# Fitting a nanobody to a bacterial DUF493 protein

How can one binder suit a surface that mixes greasy side chains, hydroxyl groups and positive charges? Nonpolar groups gain from being buried, while polar groups need partners to replace the water they lose. A site formed by the strands and loops of a bacterial DUF493 domain-containing protein poses this problem.

The target sequence is: MTTQPPDPKLTMVYPCAWVFKVIGADPAALRAAAAEVFGDTPCAISTSNSSRTGRYHCLNLQVAVADEATRQTFHHQLKQHAAVKLVL

The starting nanobody is: QVQLVESGGGLVQAGASLRLSCAASGSLSDIEFGYMGWYRQAPGKQRELVAAIDTDGTVLNYADSVKGRFTISRDRAKNMVYLQMNSLKPEDTAVYYCNFDWLTDDERGNSWGQGTQVTVSS

This is the structural model for those sequences.
Amino acid sequence: MTTQPPDPKLTMVYPCAWVFKVIGADPAALRAAAAEVFGDTPCAISTSNSSRTGRYHCLNLQVAVADEATRQTFHHQLKQHAAVKLVL
Amino acid sequence: QVQLVESGGGLVQAGASLRLSCAASGSLSDIEFGYMGWYRQAPGKQRELVAAIDTDGTVLNYADSVKGRFTISRDRAKNMVYLQMNSLKPEDTAVYYCNFDWLTDDERGNSWGQGTQVTVSS
Repeated sequence: MTTQPPDPKLTMVYPCAWVFKVIGADPAALRAAAAEVFGDTPCAISTSNSSRTGRYHCLNLQVAVADEATRQTFHHQLKQHAAVKLVL
Repeated sequence: QVQLVESGGGLVQAGASLRLSCAASGSLSDIEFGYMGWYRQAPGKQRELVAAIDTDGTVLNYADSVKGRFTISRDRAKNMVYLQMNSLKPEDTAVYYCNFDWLTDDERGNSWGQGTQVTVSS
């Protein structure tokens, strides 16, 4: 098989820490959504500033992701969760 | 509504630099949070995220293929997002799109620009 585009240096795409930023109206519901999506995957949660009016809250969800497919799956699951209004 | 207009594309030789600009206009003052980004789509390929920045100015992502070469930034006062592209390669040839995914008090919206062509010849 060709080695150049899928280079053996795929070790350089080690699992990385990825930060999902989730926004919603209820910070407890956002935390529950993270627990539901990530399951046993360790997730470091930190808070950001509230929206200008205090209506929306942002949580930073840092998780290790093994590959792009896993990151996209987590992103999709967060995006579909009722508590999450916006995710990056 | 939010409108986005990209500019700065063109034809350059490998190794050159370009700076793309994305001008945002419309109902910007109502936005509570948002994510702005550059995407690109090469012929026959899916559109891919290149770089992302939030409305507070925090850089969120770079595609692995552009790390160290591209820099996303914004000028909040001018409602501009920039993509500085250095050390351009033929593989960077694509239509580049600006995207804004935004949230107000009770609405969410998403806006795309029309795209700007970047062509890198060897």

Every structure here is computed, and every binding outcome is inferred from those models, not measured. Numbering runs sequentially along each chain, without an antibody scheme. Substitutions are always in the binder, whose recognition loops are CDR1, CDR2 and CDR3.

## 1. F33I and D56E

The starting nanobody has no reliable placement, so its contacts are unknown. What happens with F33I in CDR1 and D56E in CDR2?

Predicted affinity rises, and both substitutions carry forward. Ile33 nestles against the target's Ile23, Ser51 and Tyr56, while Glu56 finds no lasting partner. A compact, branched side chain may suit this patch, though neither substitution is tested alone.

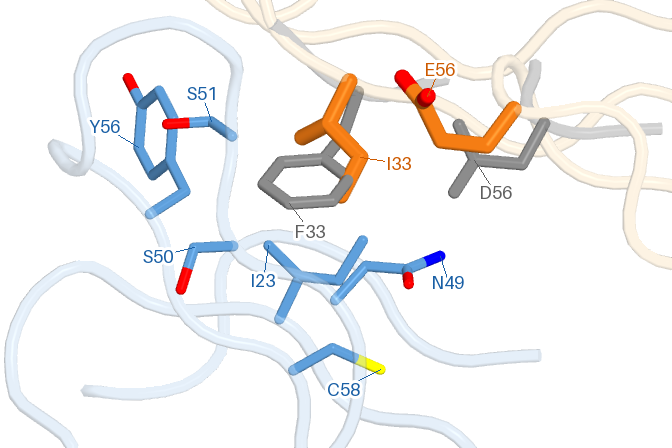
F33I and D56E near target Ile23, Ser51 and Tyr56, with old side chains gray, new ones orange and target residues blue. Dashes in these pictures mark polar contacts in a single prediction; the description keeps to bonds found in a majority of the models.

## 2. L60Y

Leu60 in CDR2 rests against the target's Lys21 and Leu88. How does the aromatic ring of L60Y fare?

Predicted affinity falls, so leucine stays. Tyr60 touches the same pair, and binder Tyr62 gains target Leu10, Trp18 and Leu88, but binder Tyr35 loses target Val87. The ring may be an awkward fit despite the added contacts.

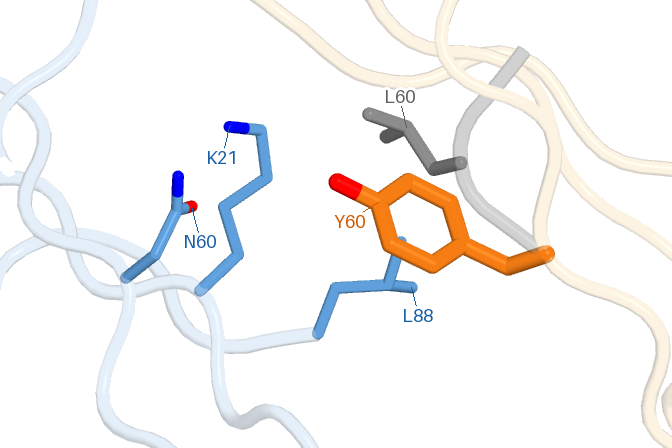
L60Y beside target Lys21, Asn60 and Leu88.

## 3. L60F and D101N

Binder Leu60 touches target Lys21 and Leu88, and Asp101 in CDR3 touches target Leu86. What comes of pairing L60F with D101N?

The pair is dropped, as predicted affinity falls. Phe60 keeps leucine's partners and Asn101 adds target Leu88. CDR1 gains backbone hydrogen bonds to target Arg52, but binder Ile33 loses target Tyr56. A ring at 60 may again be responsible, although D101N clouds that reading.

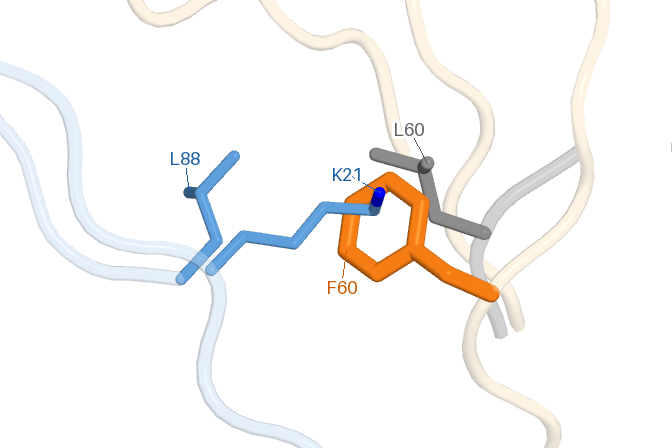
L60F beside target Lys21 and Leu88.

## 4. E32R and D101Q

Glu32 in CDR1 hydrogen-bonds to target Ser51 and Thr53 and touches Tyr56, while binder Asp101 meets target Leu86. What if E32R reverses one charge and D101Q removes the other?

Predicted affinity rises, making this the best design so far. The binder repositions, with Arg32 lying along target Asn49, Ser51 and Arg52 and bonding to Asn49 through its backbone. Gln101 meets target Leu88, binder Asp30 forms a salt bridge with target Arg52, and binder Ile33 adds target Ser50 and Cys58. These gains plausibly outweigh the packing that binder Tyr35 loses, though credit belongs to the pair.

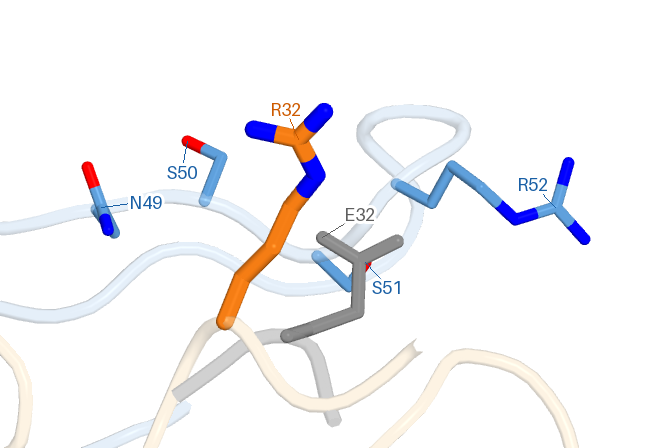
E32R near target Asn49, Ser51 and Arg52, with the old binder overlaid on the new pose.

## 5. D105E

Asp105 in CDR3 hydrogen-bonds to target Ser51 and Thr53 and, through its backbone, to Arg55. Does the extra methylene of D105E matter?

It does: predicted affinity falls sharply, and aspartate stays. Glu105 makes the same hydrogen bonds, so the contacts do not explain the loss. Perhaps the longer side chain costs more to hold still.

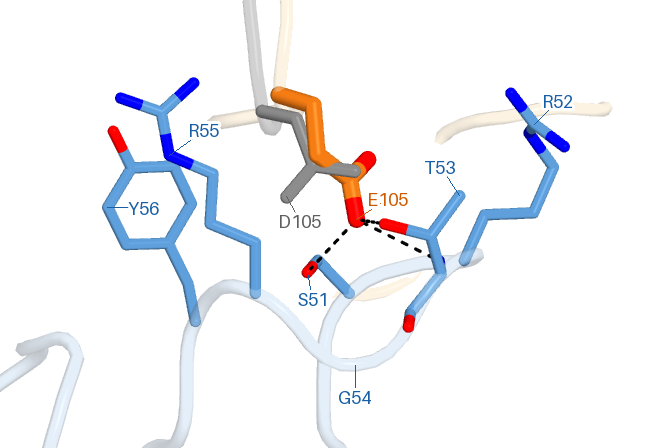
D105E near target Ser51, Thr53 and Arg55, with the old binder overlaid on the new pose.

## 6. N61T

Asn61 in CDR2 leans on target Trp18 and hydrogen-bonds to the backbone of Val19. What does N61T do?

Predicted affinity falls steeply, and the binder can no longer be placed reliably. Threonine is shorter and branched, so it probably cannot reproduce the amide's bond to the target strand.

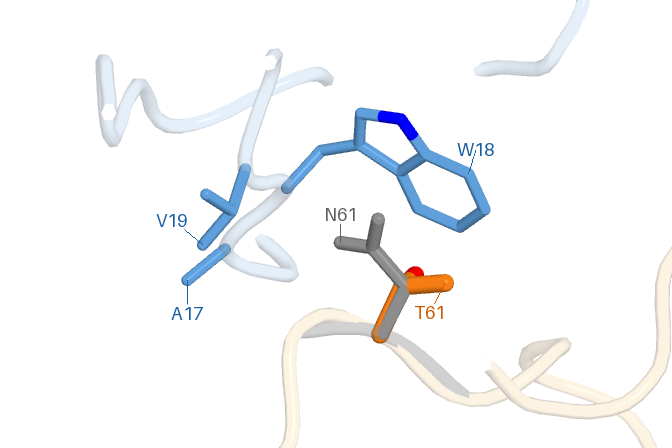
N61T near target Trp18 and Val19, with the variant overlaid on the earlier pose.

## 7. R32Q and E56Q

Binder Arg32 lines target Asn49, Ser51 and Arg52, and binder Glu56 now hydrogen-bonds to target Ser48. What follows when R32Q and E56Q neutralize both?

A large fall in predicted affinity follows. In a shifted pose, Gln32 bonds to target Ser51 and Arg52, and Gln56 to target Asn49. Binder Asp30 loses its salt bridge and binder Asp54 leaves target Lys21, which may explain the cost without singling out either substitution.

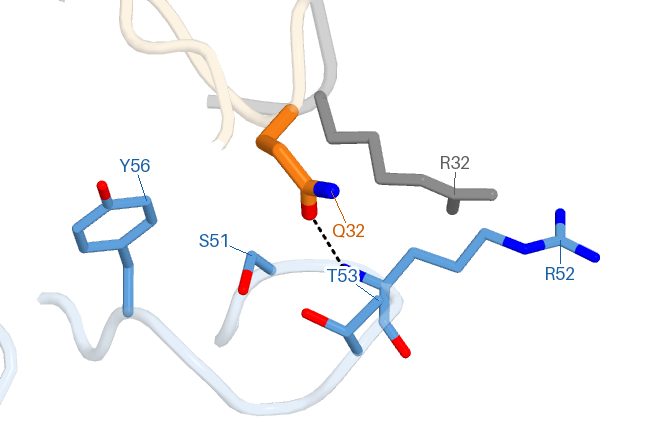
R32Q near target Ser51 and Arg52, with the old binder overlaid on the new pose.

## 8. I33N

Binder Ile33 sits among target Ile23, Ser50, Ser51, Tyr56 and Cys58. How does I33N, similar in size but polar, compare?

Predicted affinity falls a long way. Asn33 holds no stable contact, the binder moves, and its Arg32 loses the bond to target Asn49. This patch appears to need a nonpolar anchor.

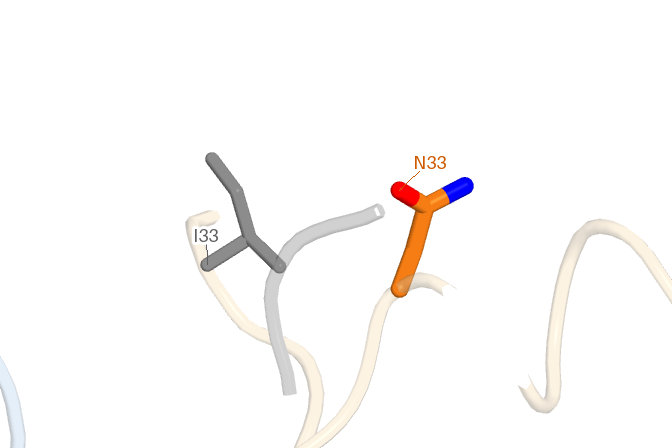
I33N with the old binder overlaid on the new pose and no target residue near enough to draw.

## 9. R32D

Binder Arg32 runs beside target Asn49, Ser51 and the positively charged Arg52. What does the negative charge of R32D bring?

It brings a steep fall in predicted affinity. Asp32 bonds to target Ser51, Arg52 and Thr53, but the pose changes and binder Asp30 loses its salt bridge. An acid here may compete with binder Asp105 for the same hydroxyls.

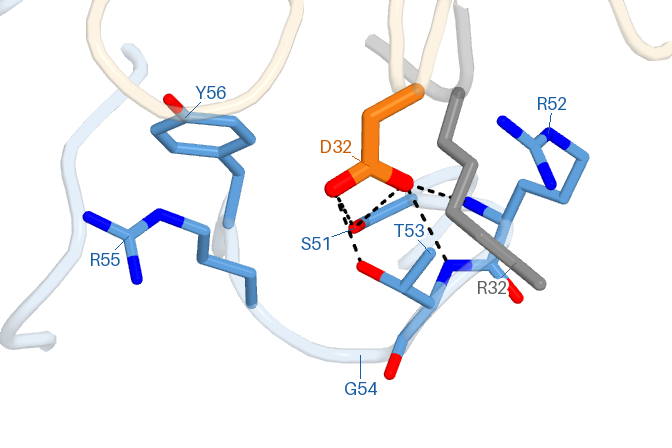
R32D near target Ser51, Arg52 and Thr53, with the old binder overlaid on the new pose.

## 10. D30Y and V59I

Asp30 in CDR1 pairs with target Arg52, while Val59 in CDR2 has no regular partner. Where do D30Y and V59I lead?

Predicted affinity holds about level, and neither is kept. The pose shifts, with neither new residue steadily touching the target. The salt bridge thus seems dispensable, so its loss alone is unlikely to explain designs 7 and 9.

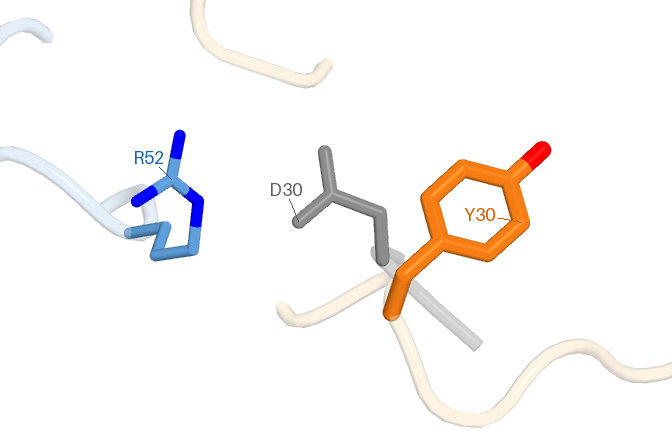
D30Y beside target Arg52.

## 11. L60M and D105E

Binder Leu60 now rests on target Val19, and binder Asp105 engages target Ser51, Thr53 and Arg55. How do L60M and D105E behave together?

Predicted affinity falls heavily. Met60 adds target Lys21 and Asn60, and Glu105 keeps its loop partners, but the binder shifts and its Glu56 loses the bond to target Ser48. Since D105E is costly alone, methionine's effect remains unclear.

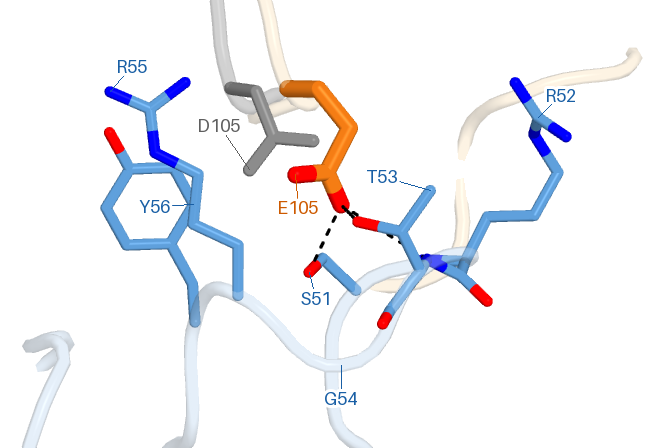
D105E near target Ser51, Arg52, Thr53 and Arg55, with the old binder overlaid on the new pose.

## 12. G57I and L103K

Gly57 in CDR2 makes no consistent contact, whereas Leu103 in CDR3 covers target Ile23 and Tyr56. What results from G57I with L103K?

Predicted affinity falls sharply, leaving no dependable pose. Burying lysine's charge on a nonpolar patch could be costly, and isoleucine could strain a turn that needs glycine. Either might suffice.

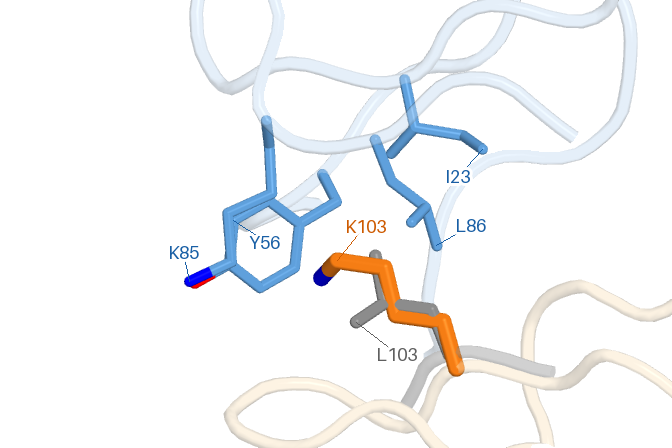
L103K near target Ile23 and Tyr56, with the variant overlaid on the earlier pose.

## 13. G34F

Gly34 in CDR1 only grazes target Lys21 and Leu88. What happens when G34F supplies a large side chain?

The result is a large fall in predicted affinity. Phe34 merely brushes target Lys21, binder Asp54 gains a bond to target Asn60, and binder Glu56 slips off target Asn49. These small changes explain little, so the ring may be disturbing the binder's own loop.

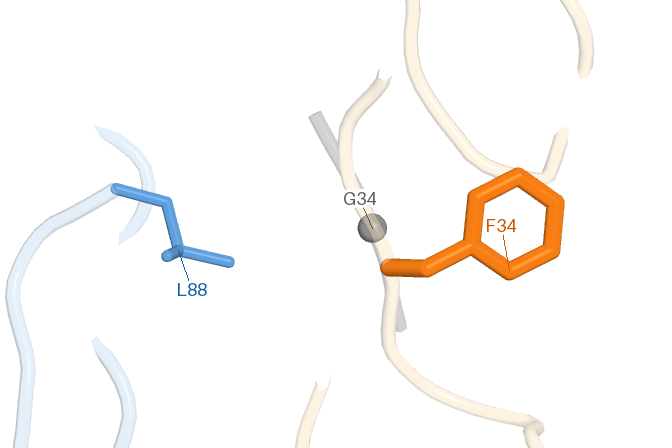
G34F beside target Leu88.

## 14. V59T

Binder Val59 has no persistent contact with the target. Does V59T, exchanging a methyl for a hydroxyl, make a difference?

Predicted affinity falls greatly, and the placement becomes uncertain. No direct contact accounts for this. Because isoleucine is tolerated in design 10, a nonpolar residue here may support CDR2 from within.

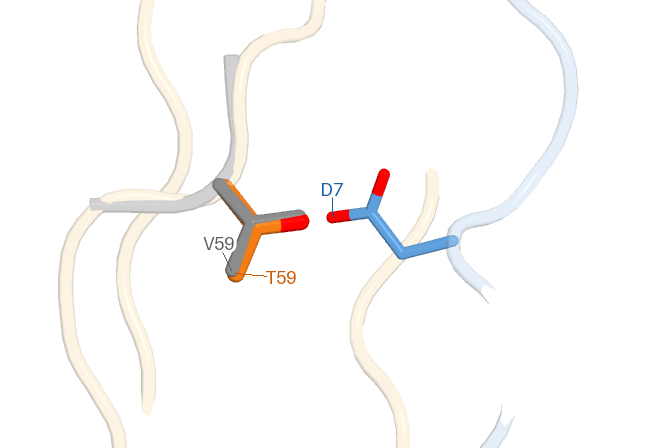
V59T near target Asp7, with the variant overlaid on the earlier pose.

## 15. G57L and D105L

Binder Gly57 lacks a steady partner, while binder Asp105 bonds to target Ser51, Thr53 and Arg55. What if G57L and D105L put leucine at both?

Predicted affinity falls far below that of the best design so far. In a rearranged complex, Leu57 touches target Asn60, and Leu105 moves onto target Ile23 and Tyr56 as binder Ile33 leaves Ile23. Losing aspartate's hydrogen bonds is a likely cause, though G57L may contribute.

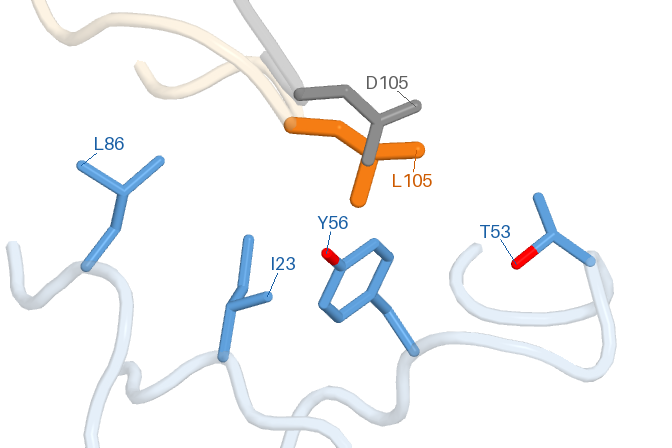
D105L near target Ile23, Thr53 and Tyr56, with the old binder overlaid on the new pose.

## 16. Y35L

Tyr35 in CDR1 lies against target Leu88. How does the smaller, aliphatic side chain of Y35L fare?

Predicted affinity rises, and Y35L joins the best design so far. Leu35 keeps the same partner, while binder Arg108 stops touching target Leu86. The contacts offer no clear reason, but leucine may fit more snugly, with no hydroxyl to accommodate.

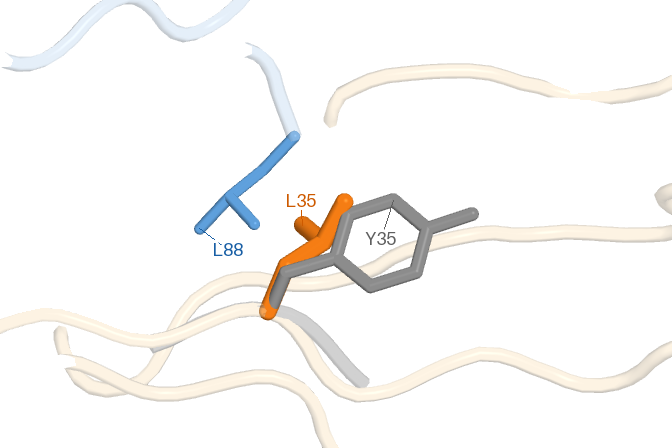
Y35L beside target Leu88.

## 17. L35A and T104P

Binder Leu35 meets target Leu88, and Thr104 in CDR3 skims target Ser51 and Tyr56. What do L35A and T104P do?

Predicted affinity falls steeply, with no trustworthy pose remaining. Alanine may be too short to reach target Leu88, or proline may distort CDR3 between Leu103 and Asp105.

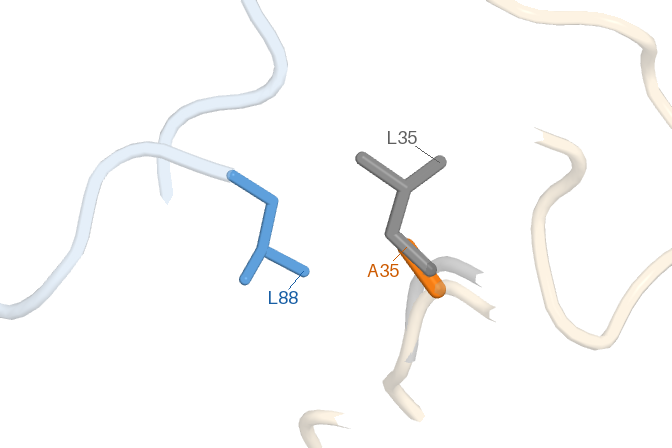
L35A beside target Leu88.

## 18. E56K

Binder Glu56 hydrogen-bonds to target Ser48 and the backbone of Asn49. What follows the charge reversal E56K?

Glutamate stays, because predicted affinity falls sharply. Lys56 only glances off target Pro42 as the binder moves, parting its Arg32 from target Asn49 and its Asp54 from target Lys21. Lysine's charged amine cannot accept hydrogen bonds and is probably unwelcome near this basic surface.

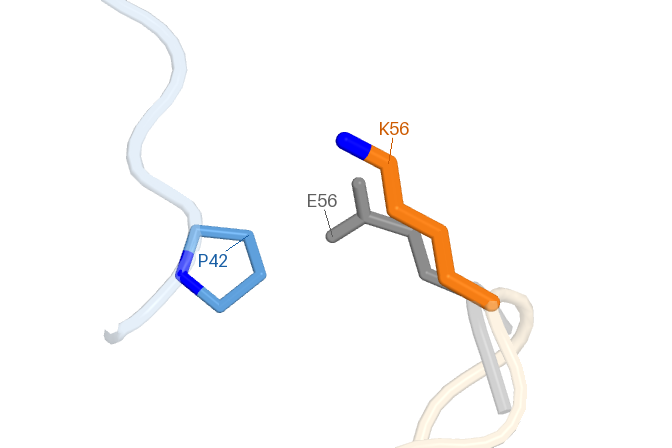
E56K near target Pro42, with the old binder overlaid on the new pose.

## What this target wants from a binder

Design 16 is the best overall. It carries E32R, F33I, Y35L, D56E and D101Q, and its predicted affinity is far above the starting nanobody's, with a confidently modelled interface.

Its sequence is: QVQLVESGGGLVQAGASLRLSCAASGSLSDIRIGLMGWYRQAPGKQRELVAAIDTEGTVLNYADSVKGRFTISRDRAKNMVYLQMNSLKPEDTAVYYCNFQWLTDDERGNSWGQGTQVTVSS

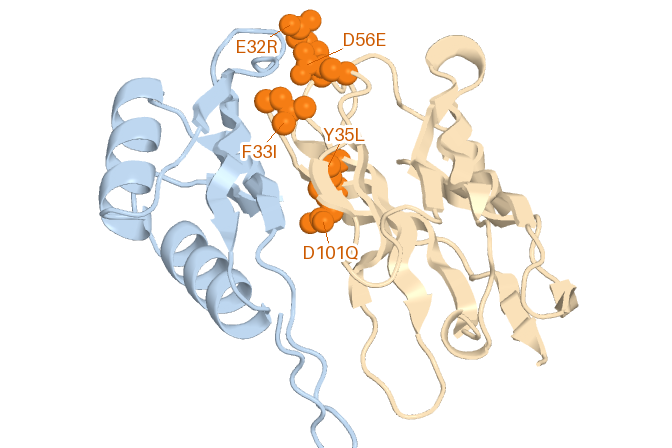
The final complex, with the target pale blue, the binder pale orange and side chains that differ from the start as orange spheres.

The predictions favor medium-sized aliphatic side chains on the nonpolar patches. Binder Ile33 and Leu103 share target Ile23 and Tyr56, binder Leu35 covers target Leu88, and binder Leu60 rests on target Val19 and Lys21.

Around them, the models favor polar groups of particular reach. Binder Asp105 bonds to target Ser51 and Thr53, binder Glu56 to target Ser48, and binder Asn61 to the backbone of target Val19. Binder Arg32, introduced with Gln101, follows the target loop from Asn49 to Arg52. Binder Asp54 forms a salt bridge with target Lys21, though its importance is untested.

The predictions argue against aspartate at binder position 32, polar replacements at 33 or 59, rings at 34 or 60, lysine at 56, threonine at 61 and a longer acid at 105. They also suggest caution with Gly57, whose replacements fare poorly but are only seen in pairs. Throughout, a side chain's fit appears to matter more than added contacts.